A binder for this site on a flavodoxin-like domain-containing protein from a Clostridiaceae bacterium has to deal with two kinds of chemistry at once. Nonpolar side chains lie where a helix meets a strand, and around them are aspartates, lysine and arginine, which are costly to take out of water. The binder here is a nanobody (VHH). Its structures and all effects on binding are computed, not measured.

Target sequence: MNVKIVYFSKTGHSKKIAEAVGEALSVDVLNIEDKPSLFAVDLLIIVGGIYNGLSAPEVLQFGEKLKPSMTQRAAIITSSAFRKDSQDRLSLTLKSNYIEVMGECIVRGSFAIISMGSPNRKDFDVAIQFTSDIIADIERASPNASGSEA

Starting nanobody: QVQLVESGGGLVQPGGSLRLSCAASGFSLSIGPMGWFRQDPGKEREFVAALRWRDGSTAYADSVKGRFTISRDNAKNTLYLQMNNPKPEDTAVYYCARTFGPLSDPSEEYVQYWGQGTQVTVSS

Backbone model:
Amino acid sequence: MNVKIVYFSKTGHSKKIAEAVGEALSVDVLNIEDKPSLFAVDLLIIVGGIYNGLSAPEVLQFGEKLKPSMTQRAAIITSSAFRKDSQDRLSLTLKSNYIEVMGECIVRGSFAIISMGSPNRKDFDVAIQFTSDIIADIERASPNASGSEA
Amino acid sequence: QVQLVESGGGLVQPGGSLRLSCAASGFSLSIGPMGWFRQDPGKEREFVAALRWRDGSTAYADSVKGRFTISRDNAKNTLYLQMNNPKPEDTAVYYCARTFGPLSDPSEEYVQYWGQGTQVTVSS
């Protein structure tokens, strides 16, 4: 299965989350600002933050350009320190581009007062498990794509 | 669009029973746990029960163990909370939730989606 992670990070939260998932699952991690080229990806993980209830413009612009030839599926990991908002606009944009959206996971610090600058270990574990669950779902739905028997 | 629609709340006598339902749509239930939280007026929401849809594993708050049972119906994408032997202190608004928090540390911190809530009142 061809899995890629892209991120955009203003404060470093989304970068740290993306890197933790990429290391745990041996998946390439690409910065949206480097304008990565994507082709024939089976699952694209998009990691970004929420600002004023909205995705960063950089993430939305990236999502607007995605097509099924670049990735068949996407999932969203949202880094939010103080707000429990989702990236609804991004999700709708991906769906309108005929990309299957597998889900969205929101991670945040355990210490709302103290941990404002950094994700904690629980945030990493949540993001890793979310991504692993999606991969398992895809493999169940398409056994030939992974080479697994159903 | 994500929807969590609770039903089944109402008035119940102590020692009776009540079953809450939560119909879920717009997201994959096999990715992350679902659960029930409740809130007394003027207090923070508290965890009641959670279920990991993929493997059926569960967790309960100590205050409801042995009395409440969380369950699911895969065919209907519906989560249940069976409330047996309710007590007056179980009176609250009950919320269905989609969370990514681990069952070992079930806090509202990782709740992604909330239902609108359903009132349960246990007569005193």

Residues are numbered sequentially along each chain, without an antibody numbering scheme. In the starting model, the binder's I31 (CDR1) and F100 (CDR3) both rest against target F130, while R52 and R54 (CDR2) form salt bridges with target D133. Binder Y110 (CDR3) lies against target K122 and V126. Each candidate is made from the reference, the best design so far, and compared with it.

After F100V+P102Y+D105Y+Y110D, the binder shows a large predicted loss in affinity relative to the starting reference. The variant cannot be placed reliably on the target, so only the old contacts offer clues. In the reference, F100 lies against target E104, C105 and F130, binder D105 pairs with target K122, and Y110 hydrogen-bonds to target D123. Removing the original aromatic rings along with that salt bridge plausibly leaves CDR3 unsupported, though no single substitution can be blamed.

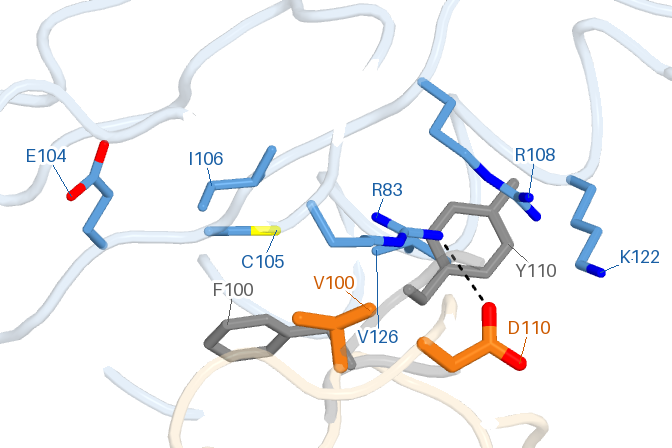
Y110D and F100V near target E104, C105, K122 and V126, with old side chains gray, new ones orange and target residues blue. The close-ups each come from a single predicted structure, whose polar contacts are dashed; the text follows the consensus of the predictions, so the two can differ.

As for F100S+Q112G+Y113F, the binder is predicted to end up binding far worse. Again no dependable complex emerges. Serine is too small and polar to cover the surface under F100, and glycine removes the Q112 side chain from a position that contacts target I106 and the backbone of target E104. Binder Y113 has no lasting target contact, which makes the other two substitutions the likelier causes.

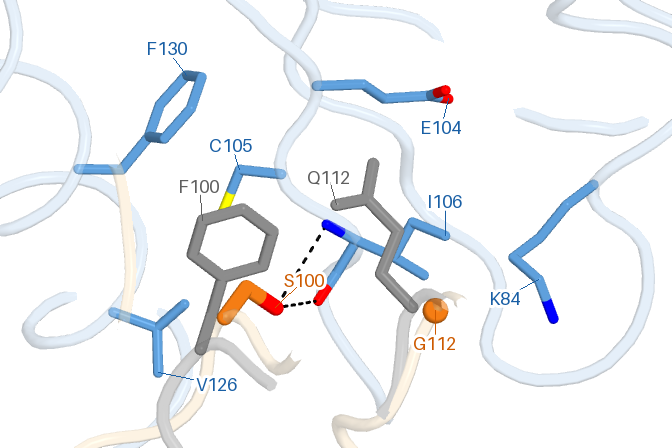
F100S and Q112G beside target E104, C105, I106 and F130.

If the binder takes on P102K, its predicted engagement with the target is preserved, and the reference stays as it is. The CDR3 proline only grazes target K122 and V126, whereas lysine lies against target D125 and forms a salt bridge with it. Binder R52 also gains contact with target Q129. A surface ion pair may only just repay the cost of shedding water, which could explain why these additions bring no clear benefit.

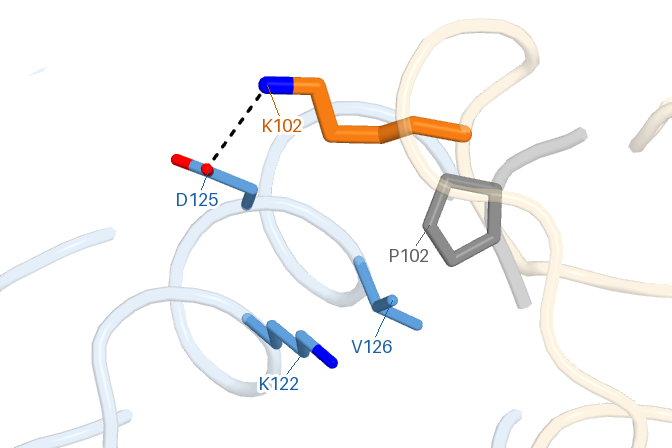
P102K with target K122, D125 and V126.

After P102Q, the binder shows a computed gain in affinity, and this candidate becomes the reference. In place of proline's glancing contacts, glutamine settles against target D125 and hydrogen-bonds to its backbone. Lysine reaches the same residue without a gain, so the advantage may lie in how it is engaged: a neutral amide can bond to the main chain at a smaller desolvation cost.

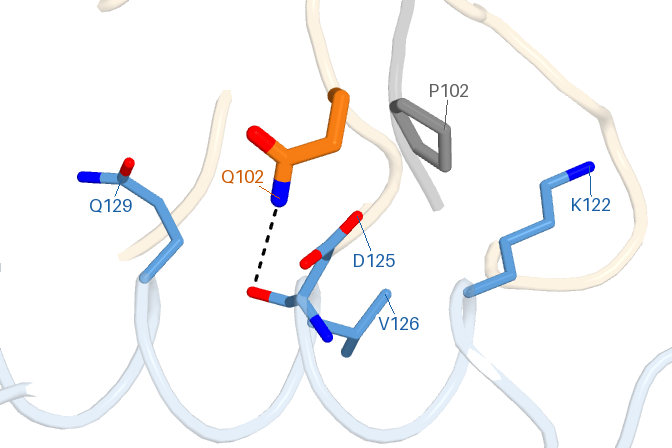
P102Q with target K122, D125, V126 and Q129.

As for S30N+P33L+G101A, the binder ends up binding better in the model, and all three are carried forward. In CDR1, N30 keeps the hydrogen bond that serine makes to target D137 and also rests against that residue. Binder positions 33 and 101 have no persistent target contact before or after, and R54 loses its hydrogen bond to the backbone of target D133. A closer fit at position 30 or altered loop flexibility could account for the gain, but their contributions cannot be separated.

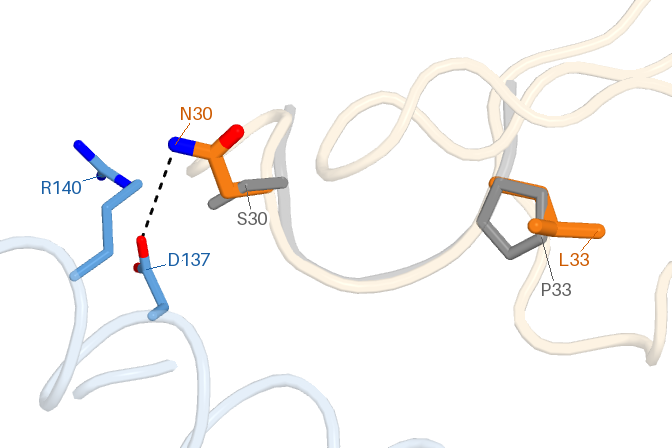
S30N and P33L, shown with target D137 and R140.

If the binder takes on F100L+Q102P+Q112H, its engagement is expected to be severely impaired. Leucine still contacts target C105 and F130. The restored proline, however, gives up the bond to the backbone of target D125, and H112 loses the bond to the backbone of target E104, merely brushing that residue and I106. Losing these polar attachments while shrinking the side chain at position 100 probably loosens CDR3 along its length.

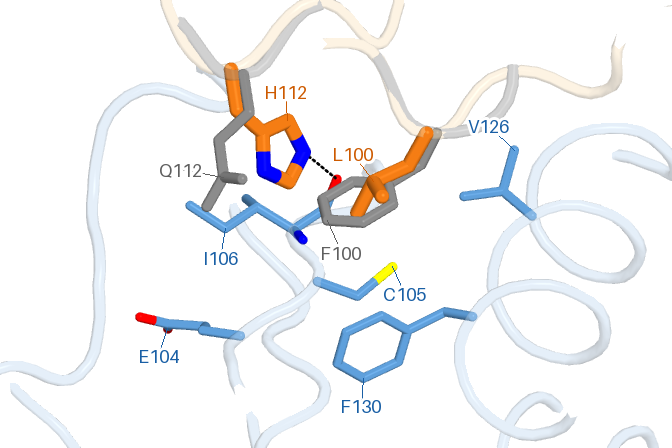
F100L and Q112H near target E104, C105, I106 and F130.

After Y113H, the binder gains predicted affinity over the reference, and the substitution is kept. Neither tyrosine nor histidine makes sustained contact with the target from this position at the end of CDR3. The visible change is next door, where binder Q112 moves its hydrogen bond from the backbone of target E104 to that of target I106. This suggests an indirect effect on how the loop sits along the strand.

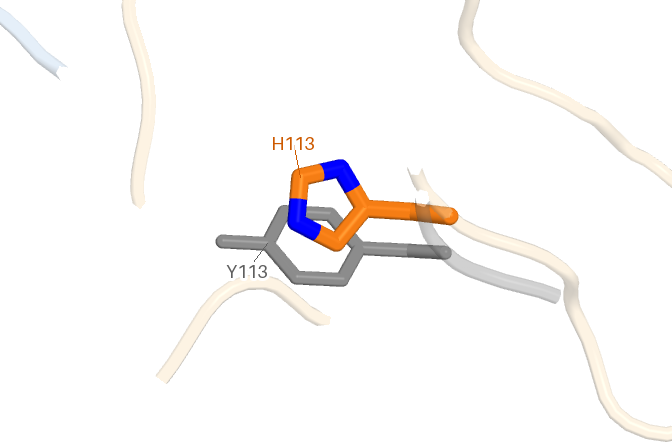
Y113H on the binder, with no target residue close enough to be drawn.

As for G32H+F100T+Y110L, modelled binding ends up far worse. The variant has no trustworthy placement. In the reference, the backbone of binder G32 hydrogen-bonds to target D133, a close approach that a histidine might obstruct. Threonine offers target C105 and F130 less nonpolar surface than F100 does, and leucine lacks the ring and hydroxyl of Y110, which here bonds to target N120 and D123. Any of these could contribute.

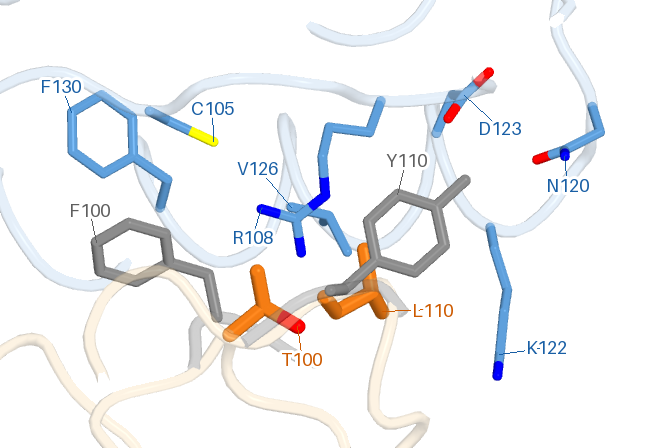
Y110L and F100T laid onto the reference pose, with target C105, N120, K122, D123, V126 and F130.

If the binder takes on Y110R alone, its computed engagement is greatly impaired. Tyrosine's contacts with target N120, K122, D123 and V126 disappear, and the nanobody adopts a different pose, with arginine against target M102 and salt-bridged to target E100. A positive side chain is probably a poor replacement for a ring lying between a lysine and a valine. The new salt bridge belongs to a less favored arrangement, so a new contact need not mean progress.

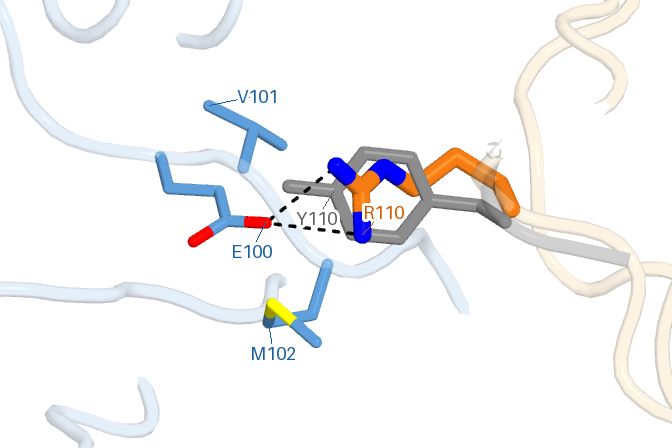
Y110R near target E100, V101 and M102, with the old binder laid onto the new pose.

After M34L+T99I+Q102K+E108P, the binder shows a predicted gain in affinity, making this the new reference. Binder positions 34, 99 and 108 make no steady contact with the target in either design. Q102 by now only skims target D125 and Q129, so little is surrendered when lysine replaces it and skims Q129 alone. Elsewhere, F100 gains contact with target V126, and binder E109 lies against target K122 in a salt bridge. Meanwhile, binder S28 loses its bond to target D137, and I31 its contacts with target D133 and D137. Together the substitutions seem to reseat the loops in favor of CDR3, though none can be credited individually.

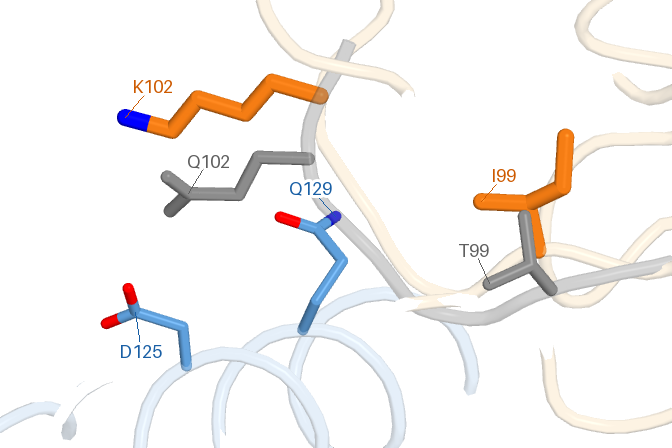
Q102K and T99I with target D125 and Q129.

As for A101P, the binder is expected to bind far worse. Alanine makes only light contact with target Q129, and proline makes none that lasts. Farther along CDR3, E109 no longer rests against target K122, and Y110 loses the hydrogen bond it now makes to target D125. Binder S28 and I31 regain contacts with target D137 and D133, respectively, without making up the difference. Proline's restricted backbone, directly beside F100, may distort the loop.

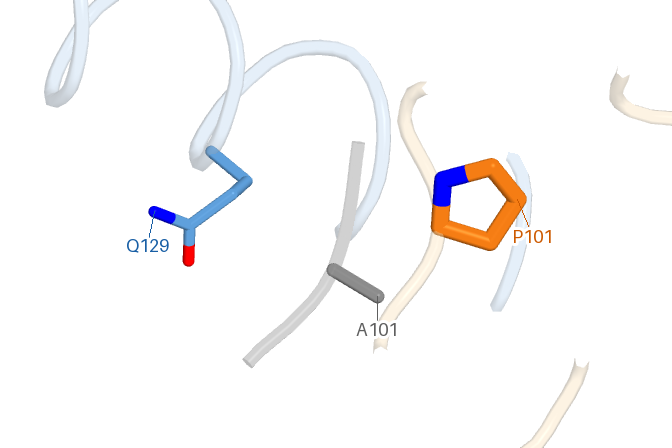
A101P beside target Q129.

If the binder takes on F100L by itself, its predicted engagement is impaired. Leucine touches the same target residues as phenylalanine, C105, V126 and F130, so the identity of the partners does not explain the loss. A broad, flat ring probably fills this patch better and can interact favorably with the ring of target F130. Being nonpolar appears to be only part of the requirement.

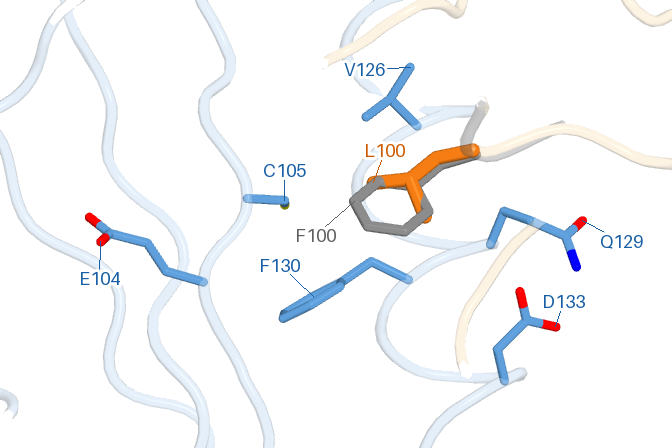
F100L among target C105, V126, F130 and their neighbors.

After I31L+R54K+Y110E, the binder suffers a large loss in computed affinity. No reliable complex is obtained. In the reference, I31 fits against target F130 and I134, while R54 pairs with target D133 and lies along A136 and R140. Leucine and lysine keep the general chemistry of those positions but change their shape. Glutamate at position 110 removes the ring and would bring a negative charge near target D125, making it a plausible, though unisolated, cause.

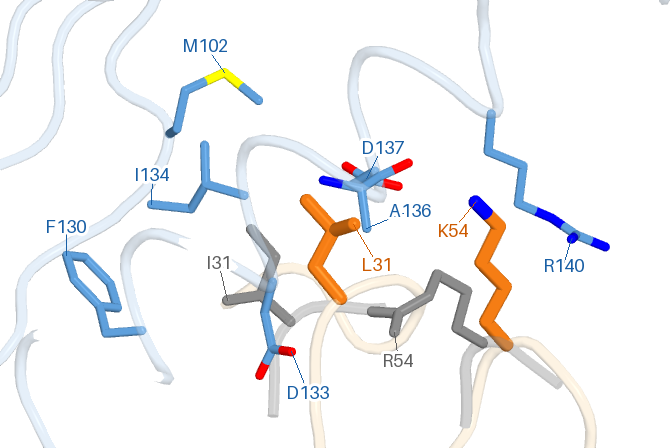
I31L and R54K laid onto the reference pose, with target F130, D133, I134, A136 and R140.

As for I31K+R54D+E109Y+Y110W, predicted binding again ends up far worse. With no credible placement for the variant, the explanation rests on the reference. Lysine would put a charge against target F130 and I134, aspartate would face the like charge of target D133, and tyrosine cannot keep E109's salt bridge with target K122. Amid these mismatches, whether tryptophan is tolerated at position 110 remains unknown.

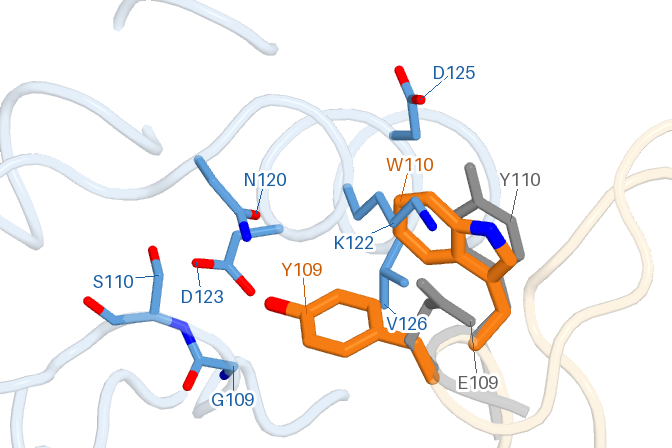
Y110W and E109Y laid onto the reference pose, with target K122, D123, D125 and V126.

If the binder takes on S107R, its modelled engagement is about the same, and the substitution is not kept. The CDR3 serine scarcely reaches target K122, while arginine brings a like charge close to it. Elsewhere, binder I31 gains contact with target M102. That contact may offset the repulsion, or water may screen the two flexible side chains.

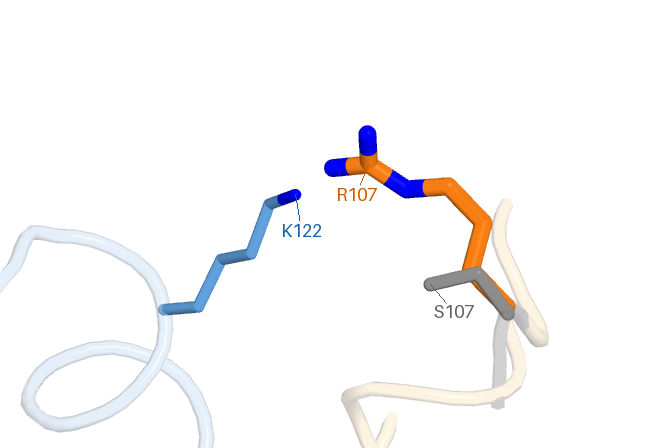
S107R next to target K122.

The best design overall carries S30N+P33L+M34L+T99I+G101A+P102K+E108P+Y113H. It is predicted to bind far better than the starting nanobody, and its interface is modelled with confidence.

Final nanobody: QVQLVESGGGLVQPGGSLRLSCAASGFSLNIGLLGWFRQDPGKEREFVAALRWRDGSTAYADSVKGRFTISRDNAKNTLYLQMNNPKPEDTAVYYCARIFAKLSDPSPEYVQHWGQGTQVTVSS

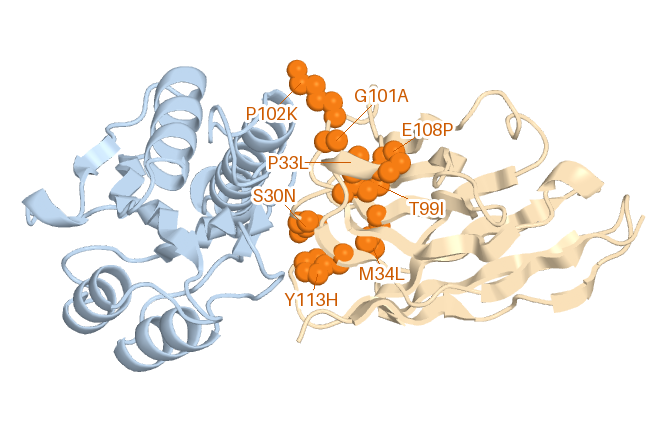
The final complex, with the target pale blue, the binder pale orange and side chains that differ from the start as orange spheres.

The predictions favor a binder that covers the target's nonpolar patch with well-fitting side chains: phenylalanine at 100 against target C105, V126 and F130, tyrosine at 110 against target K122, D125 and V126, and isoleucine at 31 against target F130 and I134. Around these, binder R54 and E109 supply opposite charges to target D133 and K122. The backbone of binder G32 bonds to target D133, and Q112 bonds to the backbone of target I106. Single substitutions support the choices at 100 and 110, while the others rest on modelled contacts and combined changes.

The predicted gains all leave these residues in place and alter others in the loops, often ones with little or no target contact. The changes to avoid are a smaller side chain at 100, a charge at 110 and proline at 101, and, less certainly, a charge at 31 or an acid at 54.